Researcher: What surface of the target does the binder cover?

Modeller: Mostly strands bearing nonpolar and aromatic side chains, along with a few loop residues. The target is a DUF2642 domain-containing protein from Bacillota, possibly just one domain of it, and the binder is a nanobody. Every structure and binding outcome here comes from computation rather than measurement.

Researcher: These are the sequences, each numbered sequentially rather than by an antibody scheme.

Target: MPWQEKIRFLIGQPVGISLTNGQGTSGVLCGTSDRKVLVIEYMYQDQFAMKQYDFYMIQDINGFPPCHNQQPLY

Starting design: EVQLVESGGGLVQPGGSLRLSCAASGYAFSRNAYGWYRQAPGKGREFVAAIFTDGSTDYADSVKGRFTISRDNSKNTVYLQMNSLRAEDTAVYYCAAYVFRGALKAYWGQGTQVTVSS

The predicted pose of the binder on its target:
Amino acid sequence: MPWQEKIRFLIGQPVGISLTNGQGTSGVLCGTSDRKVLVIEYMYQDQFAMKQYDFYMIQDINGFPPCHNQQPLY
Amino acid sequence: EVQLVESGGGLVQPGGSLRLSCAASGYAFSRNAYGWYRQAPGKGREFVAAIFTDGSTDYADSVKGRFTISRDNSKNTVYLQMNSLRAEDTAVYYCAAYVFRGALKAYWGQGTQVTVSS
Repeated sequence: MPWQEKIRFLIGQPVGISLTNGQGTSGVLCGTSDRKVLVIEYMYQDQFAMKQYDFYMIQDINGFPPCHNQQPLY
Repeated sequence: EVQLVESGGGLVQPGGSLRLSCAASGYAFSRNAYGWYRQAPGKGREFVAAIFTDGSTDYADSVKGRFTISRDNSKNTVYLQMNSLRAEDTAVYYCAAYVFRGALKAYWGQGTQVTVSS
């Protein structure tokens, strides 16, 4: 799976994850354990959670482009 | 706009203990999640531990039972208590902040060196 080679370059960074079911999510990539990708995601109202995605659920993982790293402050 | 400064690293013998501190400043400390990562020479960055706004924690399998992450919202400080240290724990340890303001962003400190050697 080509996205597995990207993981070591993205540890600790915000990433987008496309899933094989056509859905997507985003979070900070922590690494892998037991054939799962571990991601810290924002839920709501200052709540964060560690989410786990089985390798088979993942289509691709991408970092954000450098020129889009800055977040709007409005 | 979160600044993080790690401290508490040093040289320790195997089986010893160290406590790392991460002083945070900037955007509202209590509204952020925090974590520790480490990087050994010639190796990639590795997740160590995270602590969330509700106080819950997660650990890498390699440190579970030996390391404890904690936070003190009154001091804007995150800690990593490292017990039963081993040679393989030798690395630069980095504090991270996970901040949501319209989108999730990660902020990093400069790192503190931990060396476990007999």

How do they fit together?

Modeller: The binder's CDR1 and CDR2 meet the target's Asp46 and its Phe48 to Met50 stretch, while CDR3 covers the target's Gly27, Val28, Ile40, Tyr42 and Phe48. The framework also takes part, reaching the target's Ile11, Gly12, Cys30, Ser33 and Met50. Each trial is compared with the working design, the best one so far.

Researcher: The first edit is L104Y in CDR3, where the leucine rests on the target's Gly27, Val28 and Phe48. What happens?

Modeller: Predicted affinity decreases sharply. Tyr104 leaves the target's Val28 and Phe48, spreads over Pro14, Ser26, Gly27, Glu41 and Tyr42, and hydrogen-bonds to the Ser26 and Tyr42 backbone. The ring probably cannot fit where leucine sits, and its new contacts do not compensate.

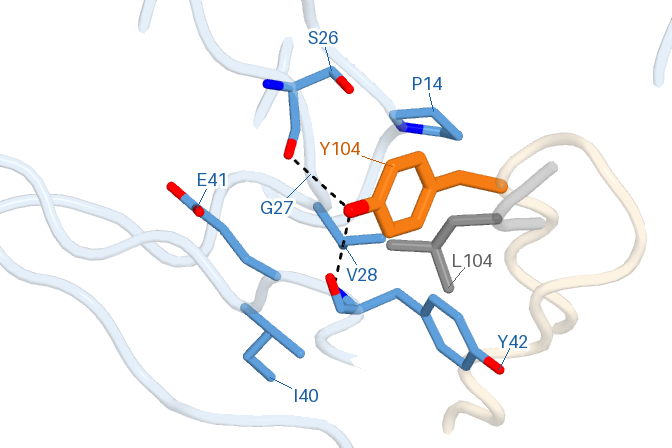
L104Y near the target's Gly27, Val28 and Tyr42, with the old side chain gray, the new one orange and target residues blue. Here and below, any dashes link polar atoms that lie close in one sampled model; some don't hold up in repeat predictions, and the text doesn't count them.

Researcher: What about Y98A? This CDR3 tyrosine lies against the target's Val28 and Ile40.

Modeller: Computed binding is about unchanged, so the tyrosine stays. Ala98 touches the target's Phe48 instead, while the binder's Leu104 loses Phe48 and its Ala106 gains the target's Pro14. Repacking may offset the missing ring.

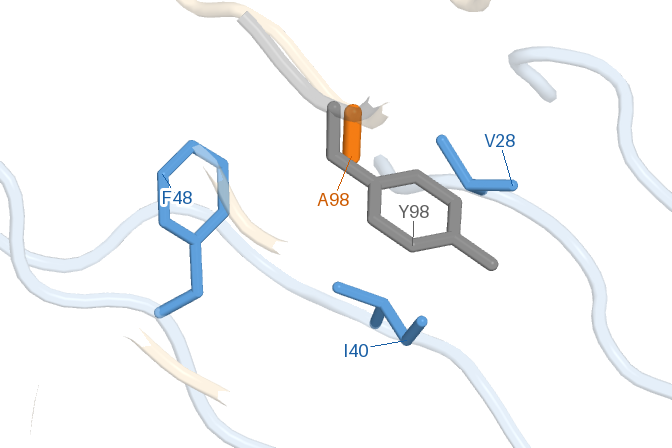
Y98A with the target's Val28, Ile40 and Phe48.

Researcher: In CDR1, Arg31 forms a salt bridge with the target's Asp46. How does R31Y fare?

Modeller: Predicted affinity holds level, and the edit is not kept. Tyr31 still leans on the target's Asp46 but cannot pair with its charge. The salt bridge seems dispensable, as can happen when water competes for charged groups.

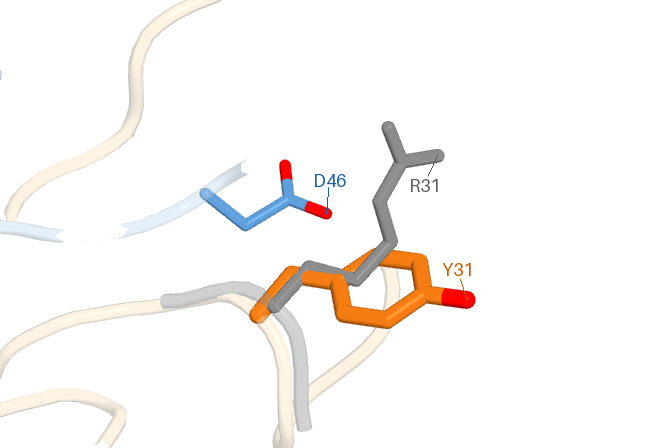
R31Y beside the target's Asp46.

Researcher: Now F52L with K105S. Phe52 in CDR2 covers the target's Ile40, Phe48, Ala49 and Met50, while Lys105 in CDR3 only grazes its Pro14.

Modeller: The pair is computed to be favorable, and both edits enter the working design. Leu52 keeps the target's Ile40, Phe48 and Ala49 but releases Met50, and Ser105 remains marginal. The binder's Ala106 gains the target's Pro14, while its Phe47 loses Met50 and its Leu104 loses Phe48. A smaller hydrophobe may settle more easily, but neither edit can be credited alone.

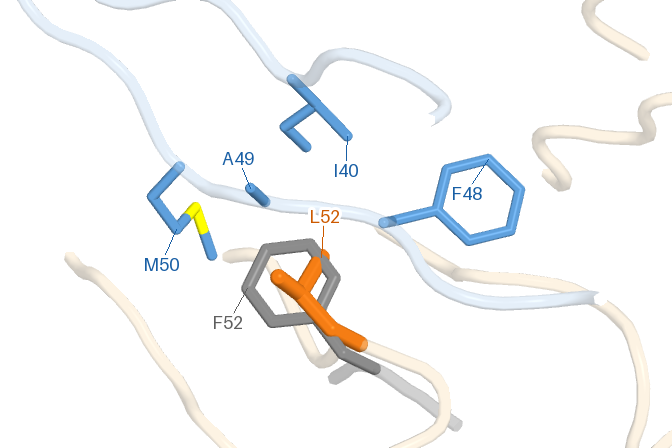
F52L among the target's Ile40, Phe48, Ala49 and Met50.

Researcher: And F100D with A106L, both in CDR3? Phe100 touches the target's Tyr42, and Ala106 its Pro14.

Modeller: That is a large predicted loss. The complex has no reliably predicted arrangement, so new contacts cannot be read. A charge beside the target's aromatic rings or excess bulk at binder position 106 could be responsible.

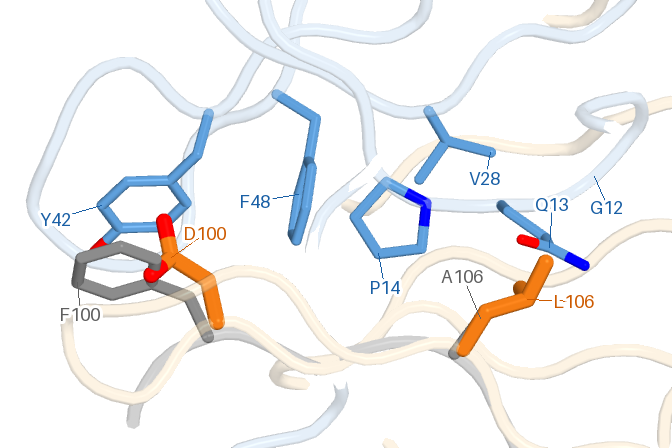
F100D and A106L laid onto the earlier design's pose, near the target's Pro14, Val28, Tyr42 and Phe48.

Researcher: What does A106V do at that same contact with the target's Pro14?

Modeller: Computed binding goes up, and the valine is carried forward. Val106 holds the target's Pro14 and also reaches Val28. Its short nonpolar branches probably fill a gap that alanine leaves between them.

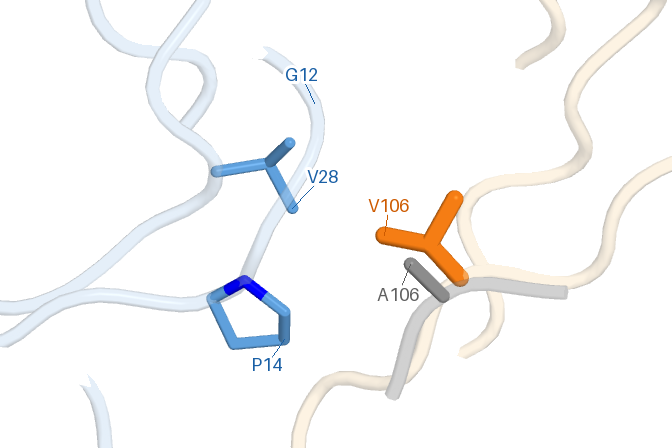
A106V with the target's Gly12, Pro14 and Val28.

Researcher: Leu104 in the binder now sits on the target's Gly27 and Val28. What comes of L104A?

Modeller: Predicted affinity is much lower. Ala104 loses both partners and only brushes the target's Pro14. The binder's Leu52 picks up the target's Met50, but its Thr53 loses packing with Asp46. A methyl group seems too short to cover leucine's patch.

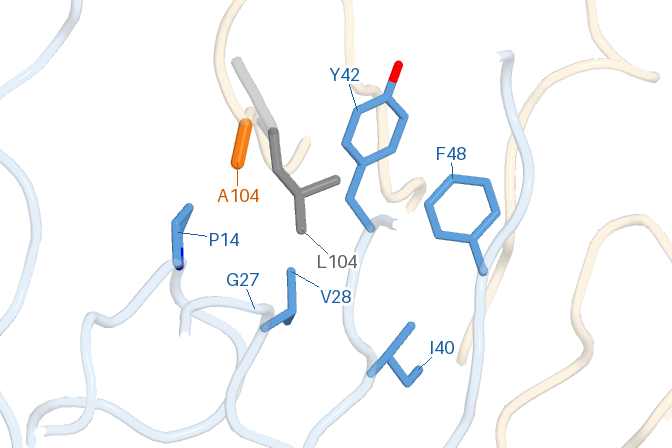
L104A near the target's Pro14, Gly27 and Val28.

Researcher: And L104G, replacing the same leucine over the target's Gly27 and Val28?

Modeller: It is computed to be strongly unfavorable. Gly104 hardly meets the target, and the binder shifts: its Phe47 and Phe100 gain the target's Leu38 and Phe48 respectively, while its Arg31 loses the salt bridge. Glycine likely leaves a void and loosens the loop.

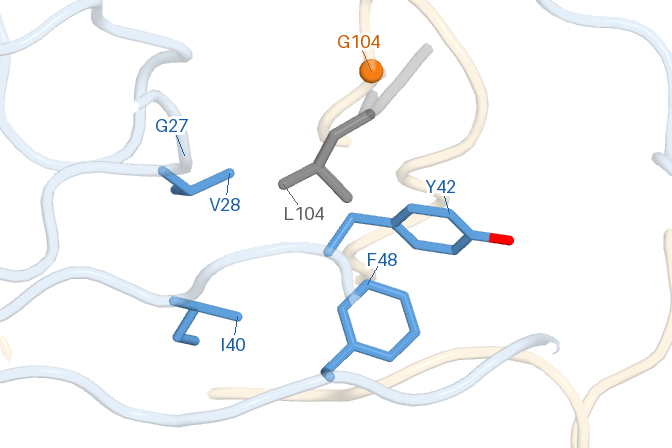
L104G with the target's Gly27, Val28 and Ile40.

Researcher: Ala33 in CDR1 touches the target's Phe48. How does A33I compare?

Modeller: Predicted affinity decreases. Ile33 contacts both Ile40 and Phe48 on the target, but the binder moves. Although contacts form elsewhere, its Thr53 loses a hydrogen bond to the target's Asp46 backbone and its Leu52 comes off Phe48. The larger side chain probably acts as a wedge.

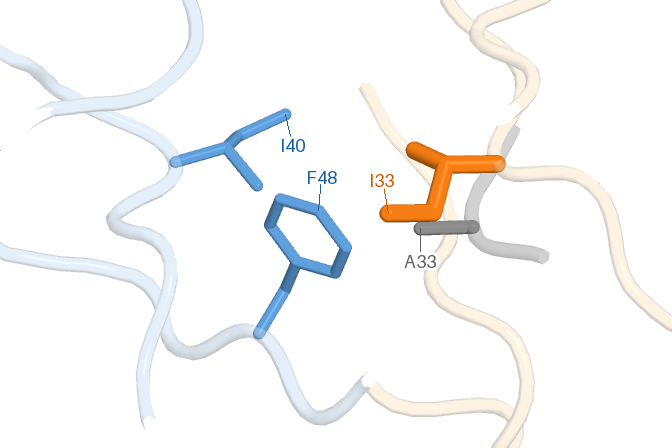
A33I against the target's Ile40 and Phe48.

Researcher: What about D58Y in CDR2, where the aspartate lies against the target's Met50?

Modeller: It brings a predicted gain and joins the working design. Tyr58 has the same partner, the target's Met50, so the likely difference is chemical. Methionine's polarizable sulfur and nonpolar chain suit an aromatic ring better than a carboxylate, which prefers water.

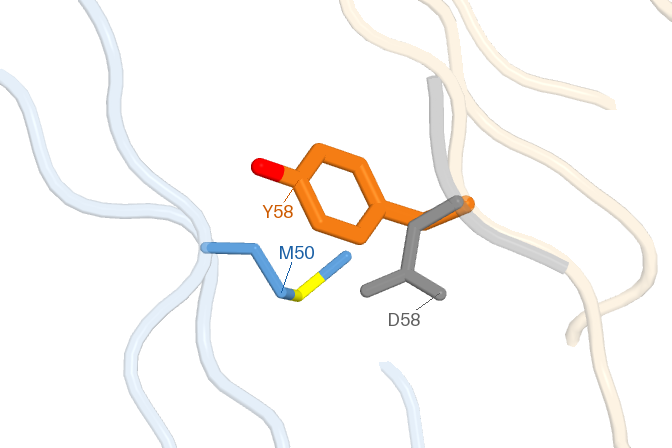
D58Y beside the target's Met50.

Researcher: The binder's Phe100 rests on the target's Tyr42. What is the effect of F100L?

Modeller: Computed binding goes down. Leu100 still touches the target's Tyr42, so the contacts do not explain it. Possibly a branched aliphatic tip lies less well on that ring than a flat group does.

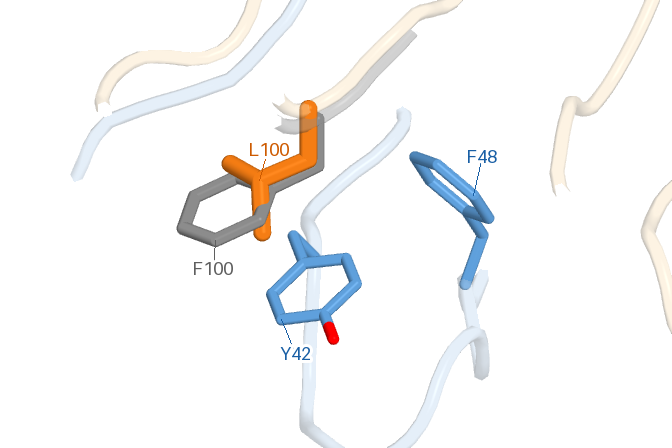
F100L with the target's Tyr42 and Phe48.

Researcher: And F100Y, at the same contact with the target's Tyr42?

Modeller: There is little change in predicted affinity, so phenylalanine remains. Tyr100 keeps that contact, and its hydroxyl finds no hydrogen bond across the interface, which may explain why it adds nothing.

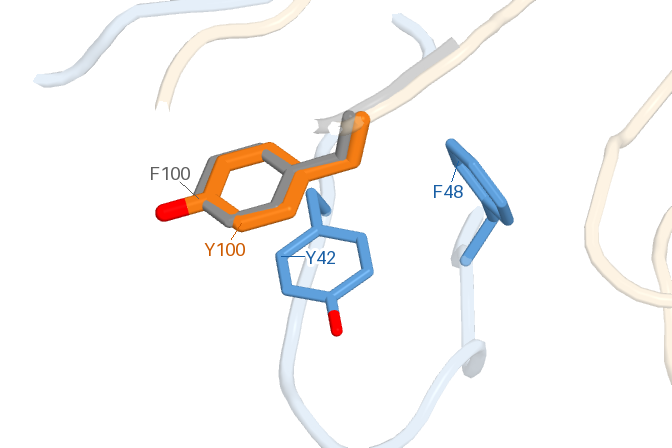
F100Y near the target's Tyr42 and Phe48.

Researcher: In the working design, Leu52 lies on the target's Phe48 and Ala49. What does L52E do?

Modeller: Predicted affinity decreases steeply. Glu52 keeps both contacts and even hydrogen-bonds to the target's Met50 backbone. Stripping water from a charged group on this nonpolar patch probably costs more than the bond returns.

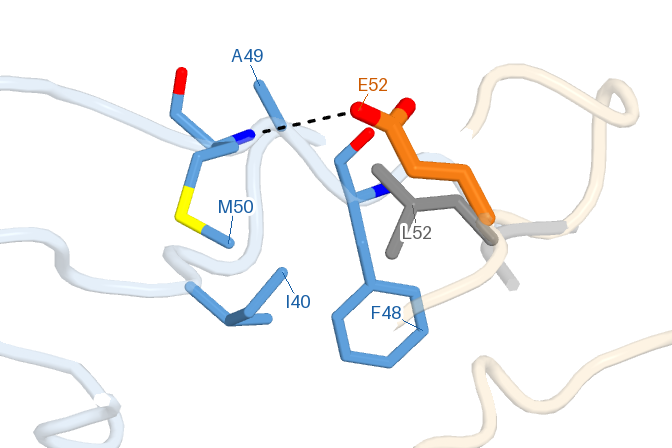
L52E among the target's Phe48, Ala49 and Met50.

Researcher: How about Y98I, replacing the binder's tyrosine on the target's Val28 and Ile40?

Modeller: That edit is computed to be unfavorable. Ile98 retains both partners and adds the target's Phe48, and the binder's Tyr37 gains a hydrogen bond to the target's Leu29 backbone. These contacts do not account for the loss. Since alanine is tolerated, isoleucine's branched shape is a likelier cause than the missing ring.

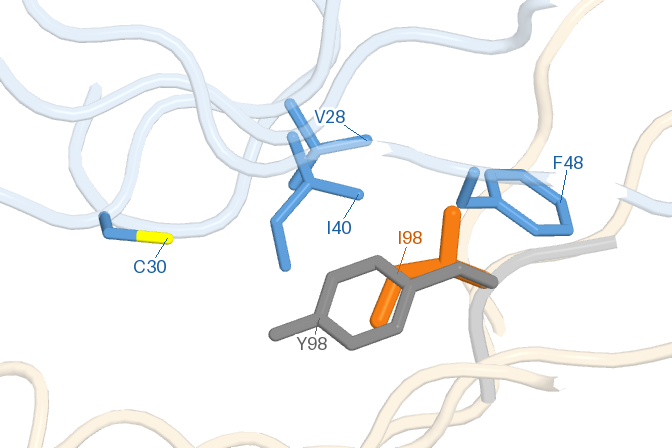
Y98I with the target's Val28, Ile40 and Phe48.

Researcher: What happens with F100N, where the binder's phenylalanine meets the target's Tyr42?

Modeller: Computed binding stays about the same, and the working design stands. Asn100 also rests on the target's Tyr42. Its amide is flat and uncharged, so shape may matter more here than hydrophobicity, which would fit the leucine and tyrosine results.

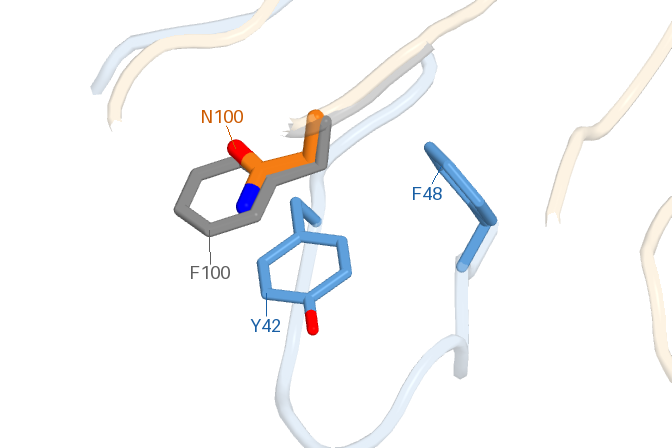
F100N beside the target's Tyr42 and Phe48.

Researcher: With Tyr58 now in the binder, what does A33I do where the alanine touches the target's Phe48?

Modeller: The predicted loss is large this time. Ile33 again meets the target's Ile40 and Phe48, and the binder shifts. Its Tyr98 leaves the target's Ile40 for Gly12, and its Val106 loses Val28. Crowding here appears to disturb CDR3 as well.

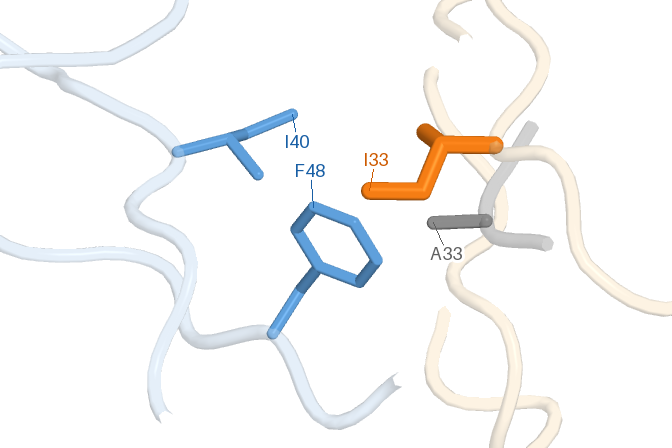
A33I near the target's Ile40 and Phe48.

Researcher: Consider A33N with Y98F. The binder's Ala33 touches the target's Phe48, and its Tyr98 the target's Val28 and Ile40.

Modeller: Computed binding goes down a long way. Both new residues keep those partners, but the binder's Arg31 loses packing with the target's Asp46, and its Arg45 loses Ile11. A larger, polar residue may fit poorly at binder position 33, though the two edits cannot be separated.

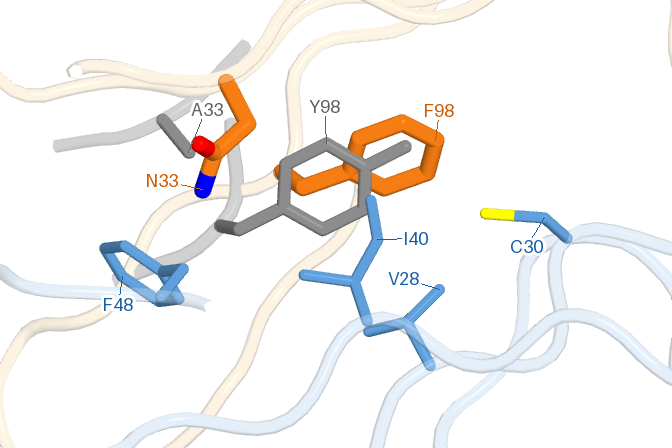
A33N and Y98F with the target's Val28, Ile40 and Phe48.

Researcher: What about L104M, for the binder's leucine on the target's Gly27 and Val28?

Modeller: Predicted affinity is essentially unchanged, so leucine is retained. Met104 keeps the target's Val28 and trades Gly27 for Glu41, Tyr42 and Phe48. Being flexible, nonpolar and close to leucine in size, it probably fills the space as tyrosine, alanine and glycine cannot.

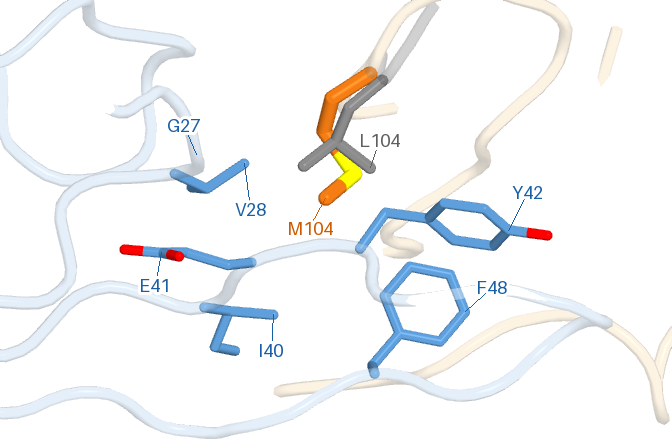
L104M among the target's Val28, Glu41, Tyr42 and Phe48.

Researcher: And A50P with T53I, both in CDR2? Ala50 just skims the target's Ile40 and Met50. Thr53 touches its Asp46 and Phe48 and hydrogen-bonds to the Asp46 backbone.

Modeller: Together they give a much lower predicted affinity. Pro50 sits more closely on the target's Ile40 and Met50, while Ile53 keeps only Phe48 and has no hydroxyl for the hydrogen bond. That missing bond, backbone strain from proline, or both could be the cause.

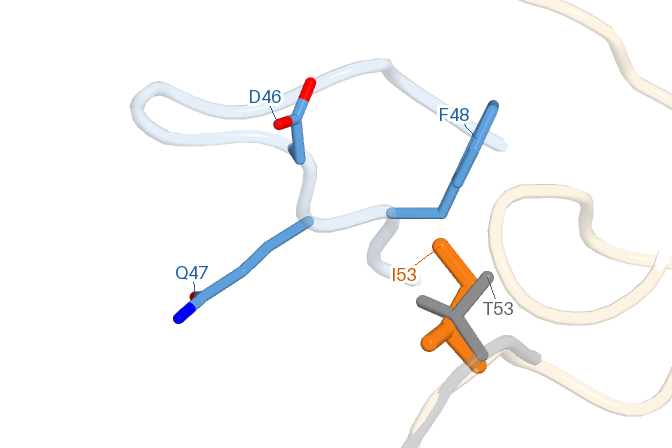
T53I with the target's Asp46, Gln47 and Phe48.

Researcher: Which design is best overall?

Modeller: The one carrying F52L, D58Y, K105S and A106V. Its predicted affinity is far higher than the starting design's, and its interface is modelled with confidence, though real binding is unknown.

Final design: EVQLVESGGGLVQPGGSLRLSCAASGYAFSRNAYGWYRQAPGKGREFVAAILTDGSTYYADSVKGRFTISRDNSKNTVYLQMNSLRAEDTAVYYCAAYVFRGALSVYWGQGTQVTVSS

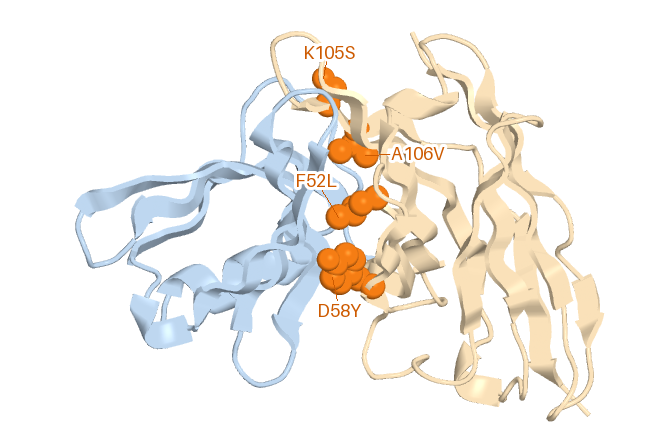
The whole final complex, with the target pale blue, the binder pale orange and side chains that differ from the start as orange spheres.

Researcher: So what does this target want from a binder?

Modeller: The predictions favor closely sized nonpolar side chains over its strands. On the binder, that means leucine or methionine at 104 against the target's Val28, valine at 106 between its Pro14 and Val28, and tyrosine at 58 on its Met50. Binder position 33 does best as a small alanine beside the target's Phe48, and leucine suits 52, although its predicted gain comes paired with K105S.

Binder position 100 accepts phenylalanine, tyrosine or asparagine against the target's Tyr42, while the ring at 98 and the salt bridge from 31 each look optional. The best design also keeps the binder's Thr53 hydrogen bond to the target's Asp46 and framework contacts with the target's Ile11, Gly12, Cys30 and Ser33, none of which is tested alone.

The predictions argue against extra bulk at binder position 33, glutamate at 52, isoleucine at 98, leucine at 100, and either a tiny residue or tyrosine at 104. They favor new contacts only when the side chain fits without displacing the binder or burying a charge.